# Reshaping a nanobody interface on UPF0235 protein TEU_07805

The target is UPF0235 protein TEU_07805.

Target sequence: MGAKFLKDTKDGALLLIYVQPKAKKNGIEGVDEWRGRLKVRIQAPPVEGKANREVVKFFSKMLGADVEIVGGETSREKTLLIRGLSAEEVRKKLGL

Starting design, a nanobody numbered sequentially along the chain: QVQLVETGGGSVQAGDSLTLSCAASERLSSFEAIGWYRQVPGKEREPVAALEVDSGSTNYADSVEGRFTISRDNAKNTMYLRMSSLKPEDTAVYYCAAEETLDDGTTIQYWGQGTQVTVSS

The two are predicted to dock like this:
Amino acid sequence: MGAKFLKDTKDGALLLIYVQPKAKKNGIEGVDEWRGRLKVRIQAPPVEGKANREVVKFFSKMLGADVEIVGGETSREKTLLIRGLSAEEVRKKLGL
Amino acid sequence: QVQLVETGGGSVQAGDSLTLSCAASERLSSFEAIGWYRQVPGKEREPVAALEVDSGSTNYADSVEGRFTISRDNAKNTMYLRMSSLKPEDTAVYYCAAEETLDDGTTIQYWGQGTQVTVSS
């Protein structure tokens, strides 16, 4: 199982996701091996930064960490910085 | 009705190169992702390469990383898989694929009919 969607950095971990907005509930669908991203459903429309705010809230709460979008602000393909956690710690908290 | 048609398969020797093409009946910009899968008889279809249409970001299976390159020509509605340093283990039916996300968030994956690639040692 390649962890292509999780990488250690000096500031924490990078998490690569693919966002499907307009969902009824926030949730992790699973690993998209074809894209090499974690597929995530987000309860928000894909407009005016609403999906981005929901993504940050969802992962911050789930991981108990400060989360920032550092790439892909206007794209379904996003890169998150998870501050203060290693890639392995993030993997365990996501149940992966 | 989306149609994908692969061409370029064939028999080659280990170490050779081969380029597969896949023509789409719609603009490639209609899809969120395009790419390739392959299937060895008796095994499950496996991902090979993906290209995300908006960003141009690519991903490859570990077994082909550094040897295969996905690309596209938007004017021709065609995607390509350039395969180099081919190995007998690359022998498979290769399928092009495209993924669309509908308004309700549902994803649909479209498939070509497949083209055989055979690599002899």

All structures and binding effects described here are computed, resting on a model's own estimate of the interface, and none has been measured.

## CDR2 and its neighbour in CDR1

The first step makes two replacements together, G35R in CDR1 and S55R in CDR2. The double variant is set against the starting design, and its predicted binding to the target is found to be far inferior. The starting design stays as the running best. G35 sits near the target's W34 with little real contact, and S55 has no lasting contact at all. With both arginines in place, the model no longer settles on a reliable arrangement of the two proteins. Two bulky charges arrive at once, so the pair alone cannot say which one does the harm.

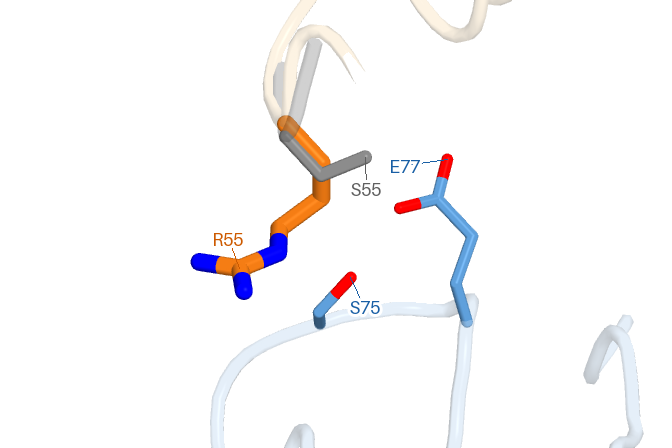
S55R in CDR2, laid onto the earlier design's pose, with the old side chain in gray, the new one in orange and the target's S75 and E77 in blue. In every panel, a dashed line is a polar contact in that particular model; the text follows the consensus of the predictions, so the two can differ.

The next step pairs S55Y with N59L, both in CDR2. Once they are made, the predicted interaction with the target is badly undermined, and the running best is unchanged. N59 has real work to lose: its side chain hydrogen-bonds to the backbone of the target's E33 and W34 and rests against R35. Leucine cannot make those hydrogen bonds, which may be why the model loses its grip on the complex, though S55Y could contribute too.

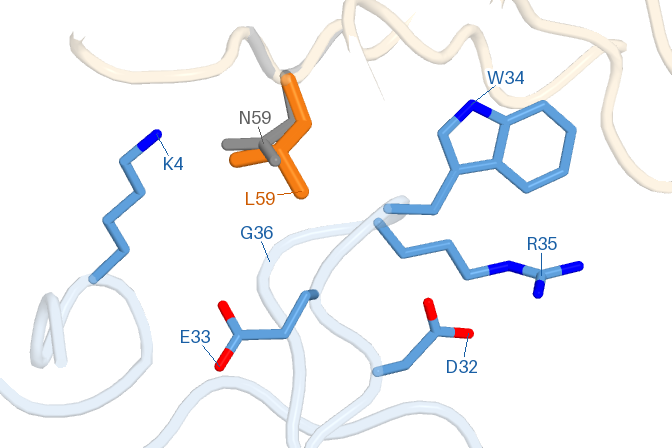
N59L in CDR2, laid onto the earlier design's pose, with the target's K4, D32, E33, W34, R35 and G36.

A50T comes next, at a CDR2 residue that packs against the target's W34. After this replacement, the binder is predicted to show a loss in affinity relative to the running best, so A50 stays. T50 still touches W34 and adds a hydrogen bond to it, but the whole pose shifts. The binder's A33 and Y37 lose their packing on W34, and A49 loses its backbone hydrogen bond there. New contacts from E32 to the target's R76 and from E52 to its Y18 do not make up for this. The likely reason is size: threonine is bulkier than alanine.

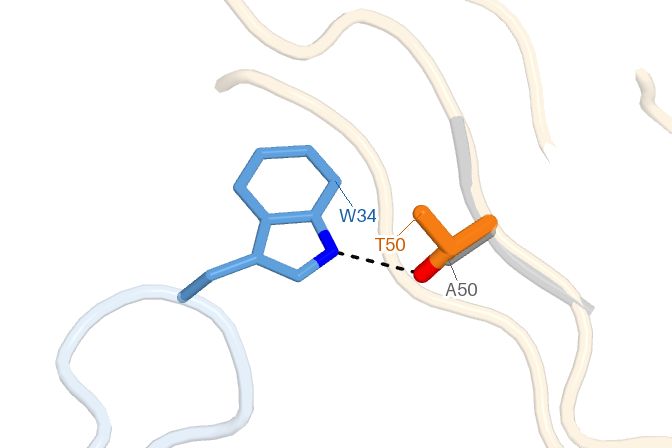
A50T in CDR2, with the old binder laid onto the new pose and the target's W34 drawn.

S55R now returns on its own. With it, predicted binding holds steady, at about the level of the running best, and it is not carried forward. S55 touches nothing consistently, while R55 comes near the target's R37, a like charge that earns no visible benefit. Since this arginine is tolerated alone, the failure of the first step probably needs G35R, by itself or in combination.

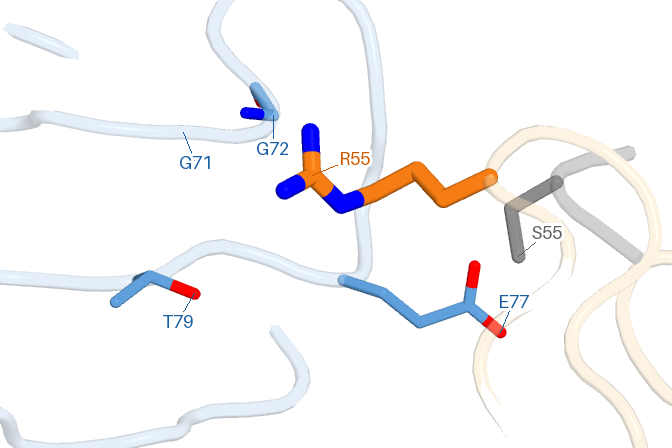
S55R in CDR2, with the target's G71, G72, E77 and T79.

## Position 52, between opposite charges

E52K reverses a charge in CDR2. The E52K variant is set against the running best, and its predicted binding is found to be far inferior; E52 is kept. E52 forms a salt bridge with the target's R37 and packs on R37 and E77, although its own negative charge lies uncomfortably close to E77. With lysine the model finds no dependable pose. A plausible cause is repulsion between the new positive charge and the target's nearby arginines.

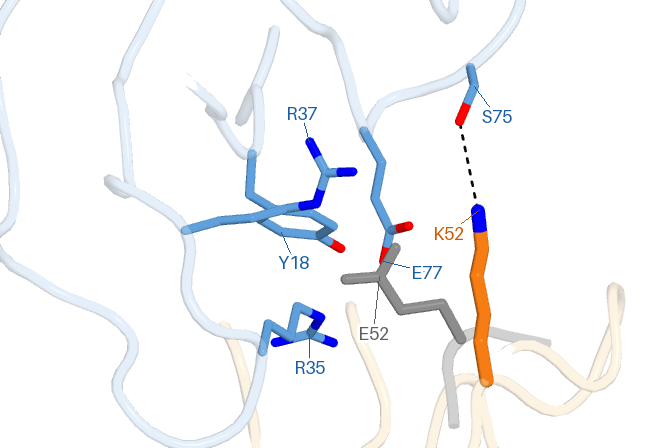
E52K in CDR2, with the target's Y18, R35, R37, S75 and E77.

E52H is tried at the same place. Once it is made, the predicted interaction is preserved, roughly as in the running best, and the replacement is not adopted. H52 gives up the salt bridge with R37 but hydrogen-bonds to and packs on the target's E77, while the binder's E32 gains packing on Y18. The result looks like an even trade: one favorable charge pair is lost, and a clash of like charges goes with it.

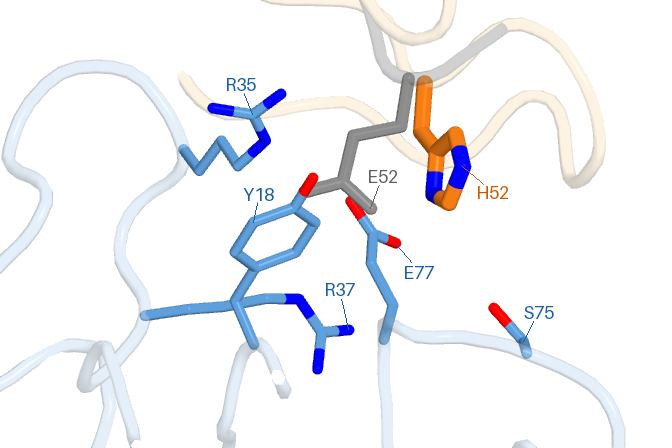
E52H in CDR2, with the target's Y18, R35, R37, S75 and E77.

## CDR1 against W34

A33V enlarges a small CDR1 residue that packs on the target's W34. After A33V, the binder is predicted to show a large loss in affinity relative to the running best, and A33 remains. The change is only from one small greasy side chain to a slightly larger one, yet the model can no longer place the complex with confidence. That suggests there is little spare room beside the tryptophan.

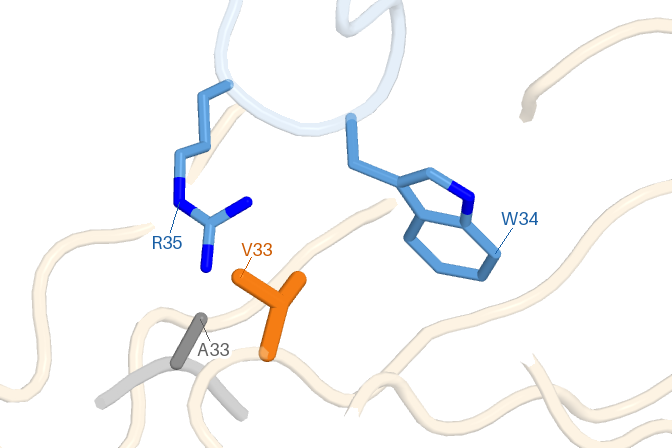
A33V in CDR1, with the target's W34 and R35.

G35F puts a large aromatic ring where there was no side chain. With G35F, predicted binding weakens sharply, and the glycine is retained. G35 only skims the target's W34, and a ring might have been hoped to stack there. Instead, the pose becomes unreliable, probably because the added bulk does not fit.

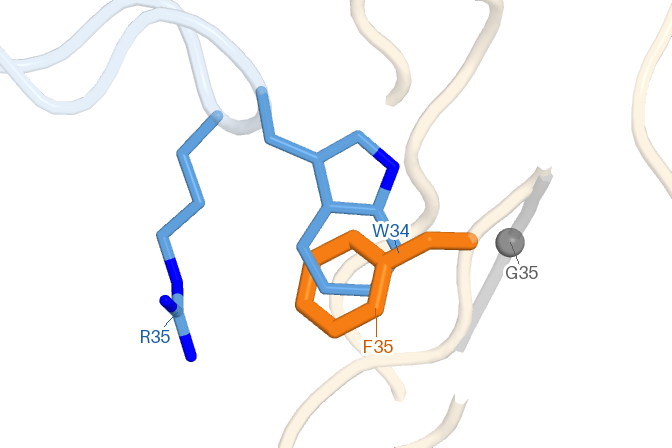
G35F in CDR1, laid onto the earlier design's pose, with the target's W34 and R35.

A step across two loops combines N59G in CDR2 with A97L in CDR3. The double variant is set against the running best, and its predicted binding is found to be far inferior, so neither replacement is kept. G59 has no side chain to hydrogen-bond with the backbone of the target's E33 and W34. L97 puts a larger group where A97 packs on W34. Either change could plausibly cost the binder its defined pose, and this step does not separate them.

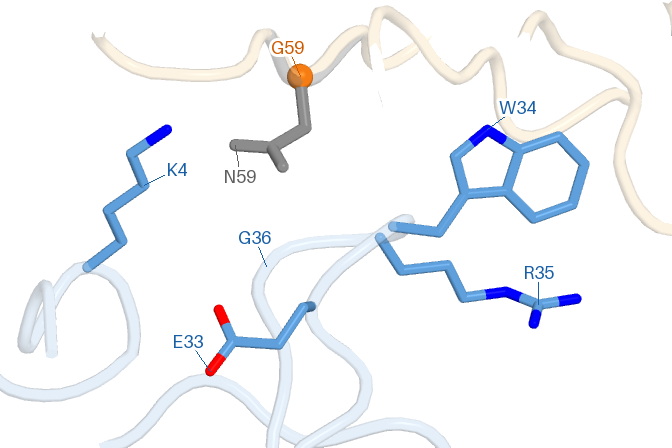
N59G in CDR2, laid onto the earlier design's pose, with the target's K4, E33, W34, R35 and G36.

I34R returns to CDR1. Once it is made, the predicted interaction with the target is undermined, though not drastically, and I34 stays. Both the isoleucine and the arginine sit near the target's W34 without firm contact, so the listed contacts do not explain the loss.

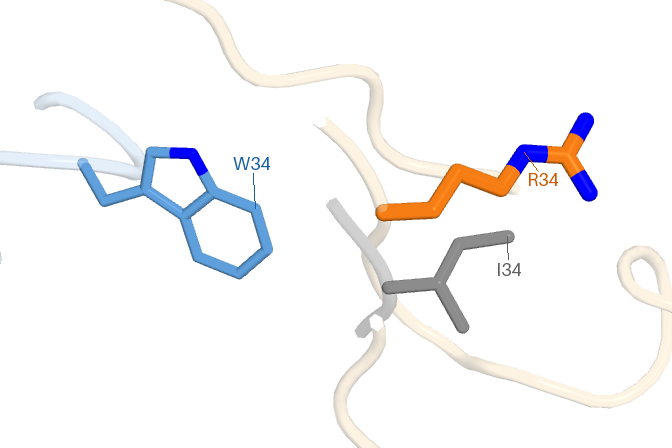
I34R in CDR1, with the target's W34.

## CDR2 and CDR3 side by side

S57I in CDR2 and Q109L in CDR3 are made together. After this pair, the binder is predicted to show a gain in affinity over the running best, and both replacements are carried forward. Q109 hovers near the target's W34, whereas L109 packs on it, a natural match between a greasy side chain and an aromatic one. I57, like S57, only grazes R37. The binder's E32 also gains packing on the target's Y18 and a salt bridge with R35. The contacts point toward Q109L, but the pair shares the credit.

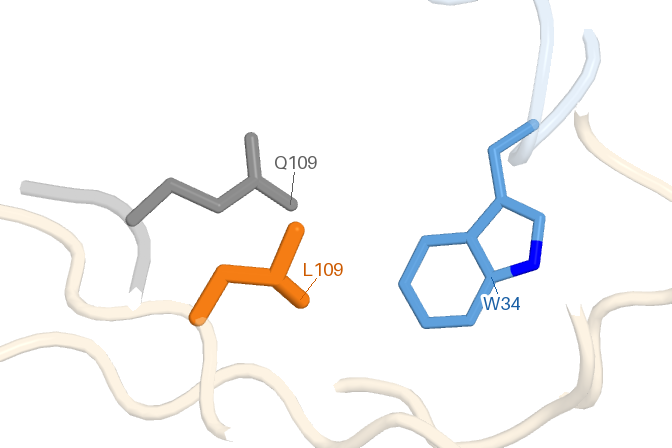
Q109L in CDR3, with the target's W34.

A33Q in CDR1 is then joined to T101Y in CDR3. With both, predicted binding weakens greatly, and the running best is unchanged. A33 packs on the target's W34; T101 hydrogen-bonds to Y18 and packs on R76. Both newcomers are larger, and the model no longer offers a trustworthy pose. Crowding is a reasonable suspicion, but the blame cannot be divided.

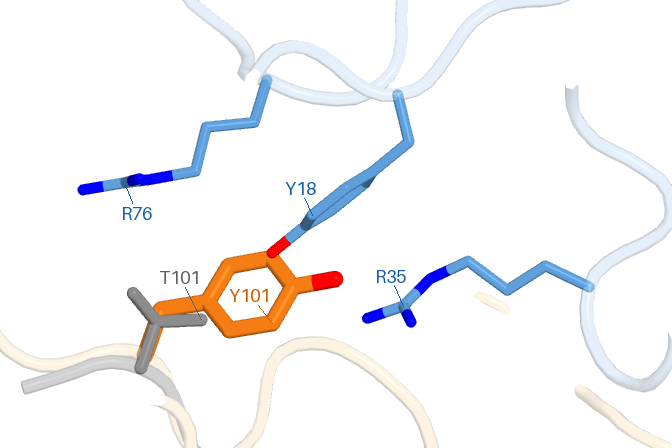
T101Y in CDR3, laid onto the earlier design's pose, with the target's Y18, R35 and R76.

N59P tests position 59 by itself. The N59P variant is set against the running best, and its predicted binding is found to be far inferior; N59 is kept. Proline's side chain cannot hydrogen-bond to the backbone of the target's E33 and W34 as asparagine's does, and the defined pose disappears. Losing that polar side chain is the likeliest reason.

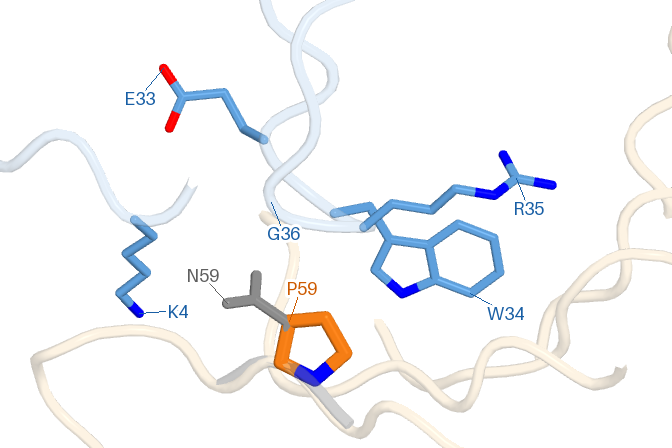
N59P in CDR2, laid onto the earlier design's pose, with the target's K4, E33, W34, R35 and G36.

I34L is a much gentler change in CDR1. Once it is made, the predicted interaction is nonetheless undermined, and I34 stays. Leucine is as greasy as isoleucine and the same size, and it too lies near the target's W34 without packing firmly. Again, the contacts give no reason.

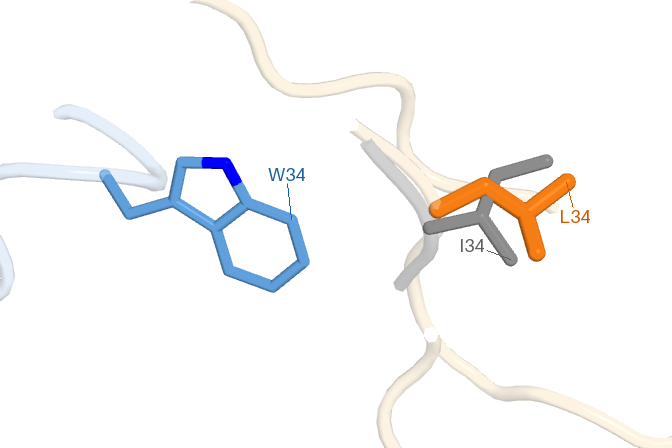
I34L in CDR1, with the target's W34.

## Position 52 again, and CDR2 around it

E52D keeps the negative charge on a shorter side chain. After E52D, the binder is predicted to show a loss in affinity relative to the running best, and it is set aside. D52 trades the salt bridge with the target's R37 for one with R35, and it still sits close to the like-charged E77. The binder's I57 gains packing on E77 and N59 a hydrogen bond to K4, but E32 loses both its salt bridge with R35 and its packing on Y18. The new acid seems to replace one charge pair at the expense of others.

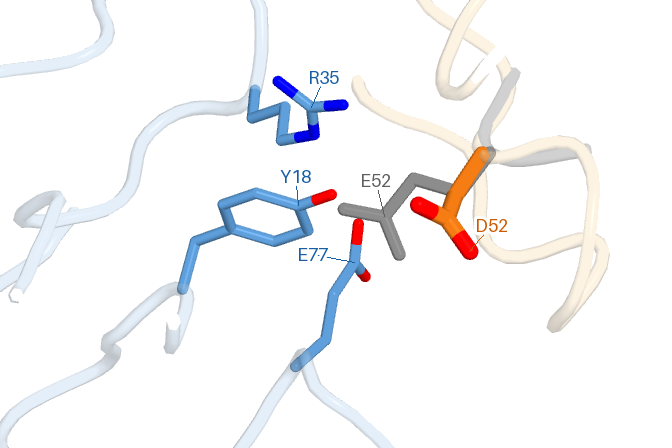
E52D in CDR2, with the old binder laid onto the new pose and the target's Y18, R35 and E77.

A50F places a large ring where A50 packs on the target's W34. With A50F, predicted binding weakens greatly, and the alanine remains. Aromatic rings often pair well, but here no dependable pose survives, presumably because the space is too small.

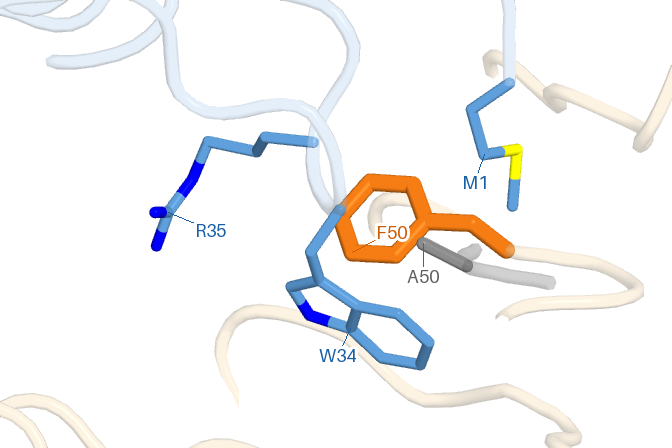
A50F in CDR2, with the target's M1, W34 and R35.

E52M removes the charge at position 52 altogether. The E52M variant is set against the running best, and its predicted binding is found to be superior; M52 is carried forward. The salt bridge with the target's R37 goes, as do E32's contacts with Y18 and R35. In return, M52 packs on R35 and E77, and the binder's S55 hydrogen-bonds to E77. A neutral side chain probably helps by no longer setting a negative charge against E77.

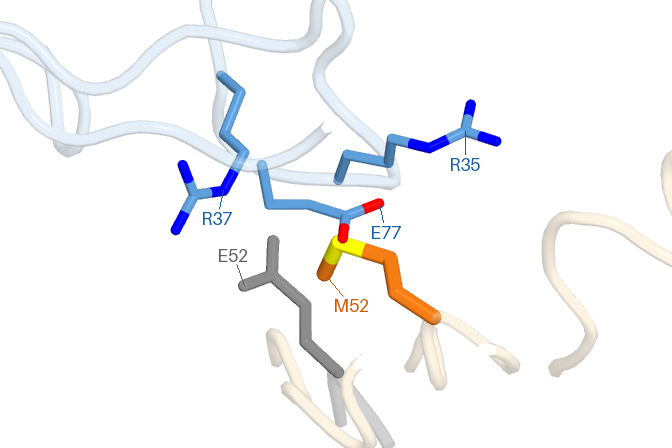
E52M in CDR2, with the target's R35, R37 and E77.

## The far side of CDR3

G105L gives a side chain to a CDR3 glycine that merely approaches the target's Q20. Once it is made, the predicted interaction with the target is strengthened, and L105 joins the running best. It packs on the target's Q20, A23 and R41, and its backbone hydrogen-bonds to R41. The gain plausibly comes from greasy surface filling space that glycine leaves empty.

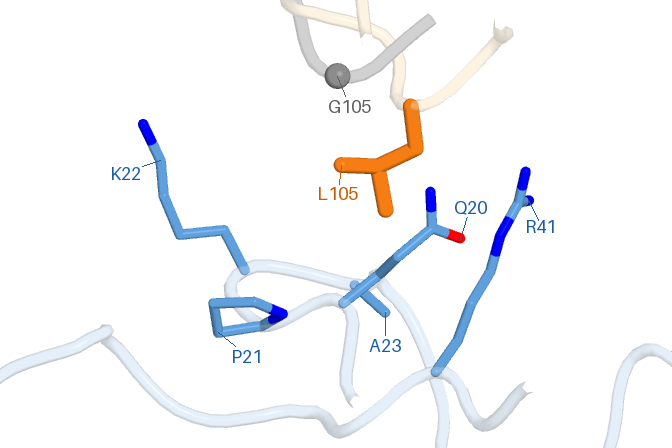
G105L in CDR3, with the target's Q20, P21, K22, A23 and R41.

T101H changes a CDR3 residue that now lies near the target's Y18 and Q20 without firm contact. After T101H, the binder is predicted to show a loss in affinity relative to the running best, so T101 stays. H101 hydrogen-bonds to Y18 and packs on R76, N59 bonds to the backbone of E33, and D104 packs on P21 and K22. Against these gains, L105 loses its backbone hydrogen bond to R41. That loss may matter, but the contacts do not clearly account for the result.

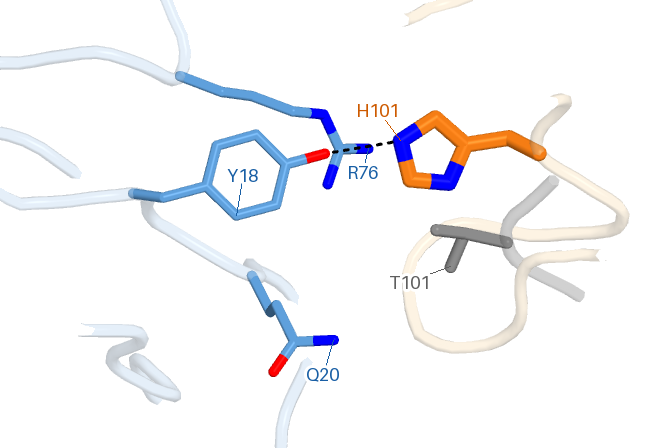
T101H in CDR3, with the target's Y18, Q20 and R76.

## The resulting interface

The overall best is the design carrying S57I, Q109L, E52M and G105L, predicted to bind far better than the starting design.

Final design: QVQLVETGGGSVQAGDSLTLSCAASERLSSFEAIGWYRQVPGKEREPVAALMVDSGITNYADSVEGRFTISRDNAKNTMYLRMSSLKPEDTAVYYCAAEETLDDLTTILYWGQGTQVTVSS

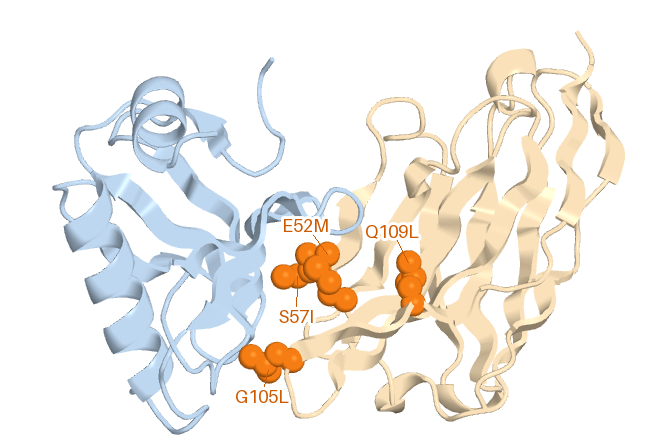
The whole final complex, with the target in pale blue, the binder in pale orange and the side chains that differ from the start as orange spheres.

## What this target wants from a binder

The predictions favor a binder built closely around the target's W34. Positions 33 and 50 want alanine: A33V, A50T and A50F each lose on their own. A97 probably belongs with them, though A97L was tried only beside N59G. G35 should stay without a side chain, since G35F fails alone. L109 offers W34 a greasy partner, with the reservation that it arrived together with I57. I34 is best left alone, for reasons the contacts do not reveal.

Position 59 needs asparagine, whose side chain bonds to the target's backbone. Proline fails there alone, and leucine and glycine fail in pairs. Position 52 favors a neutral side chain that packs on R35 and E77: methionine gains, histidine breaks even, aspartate loses and lysine loses badly. Position 55 tolerates arginine without profiting from it.

In CDR3, leucine at 105 suits the surface formed by Q20, A23 and R41, while T101 is better kept than changed to histidine. The final model also shows D62 and E65 in salt bridges with the target's K4, and E99 with its R35. These acids were never varied, so keeping them is a sensible precaution, not a tested lesson. Above all, the predictions advise against adding bulk beside W34 or a positive charge at position 52.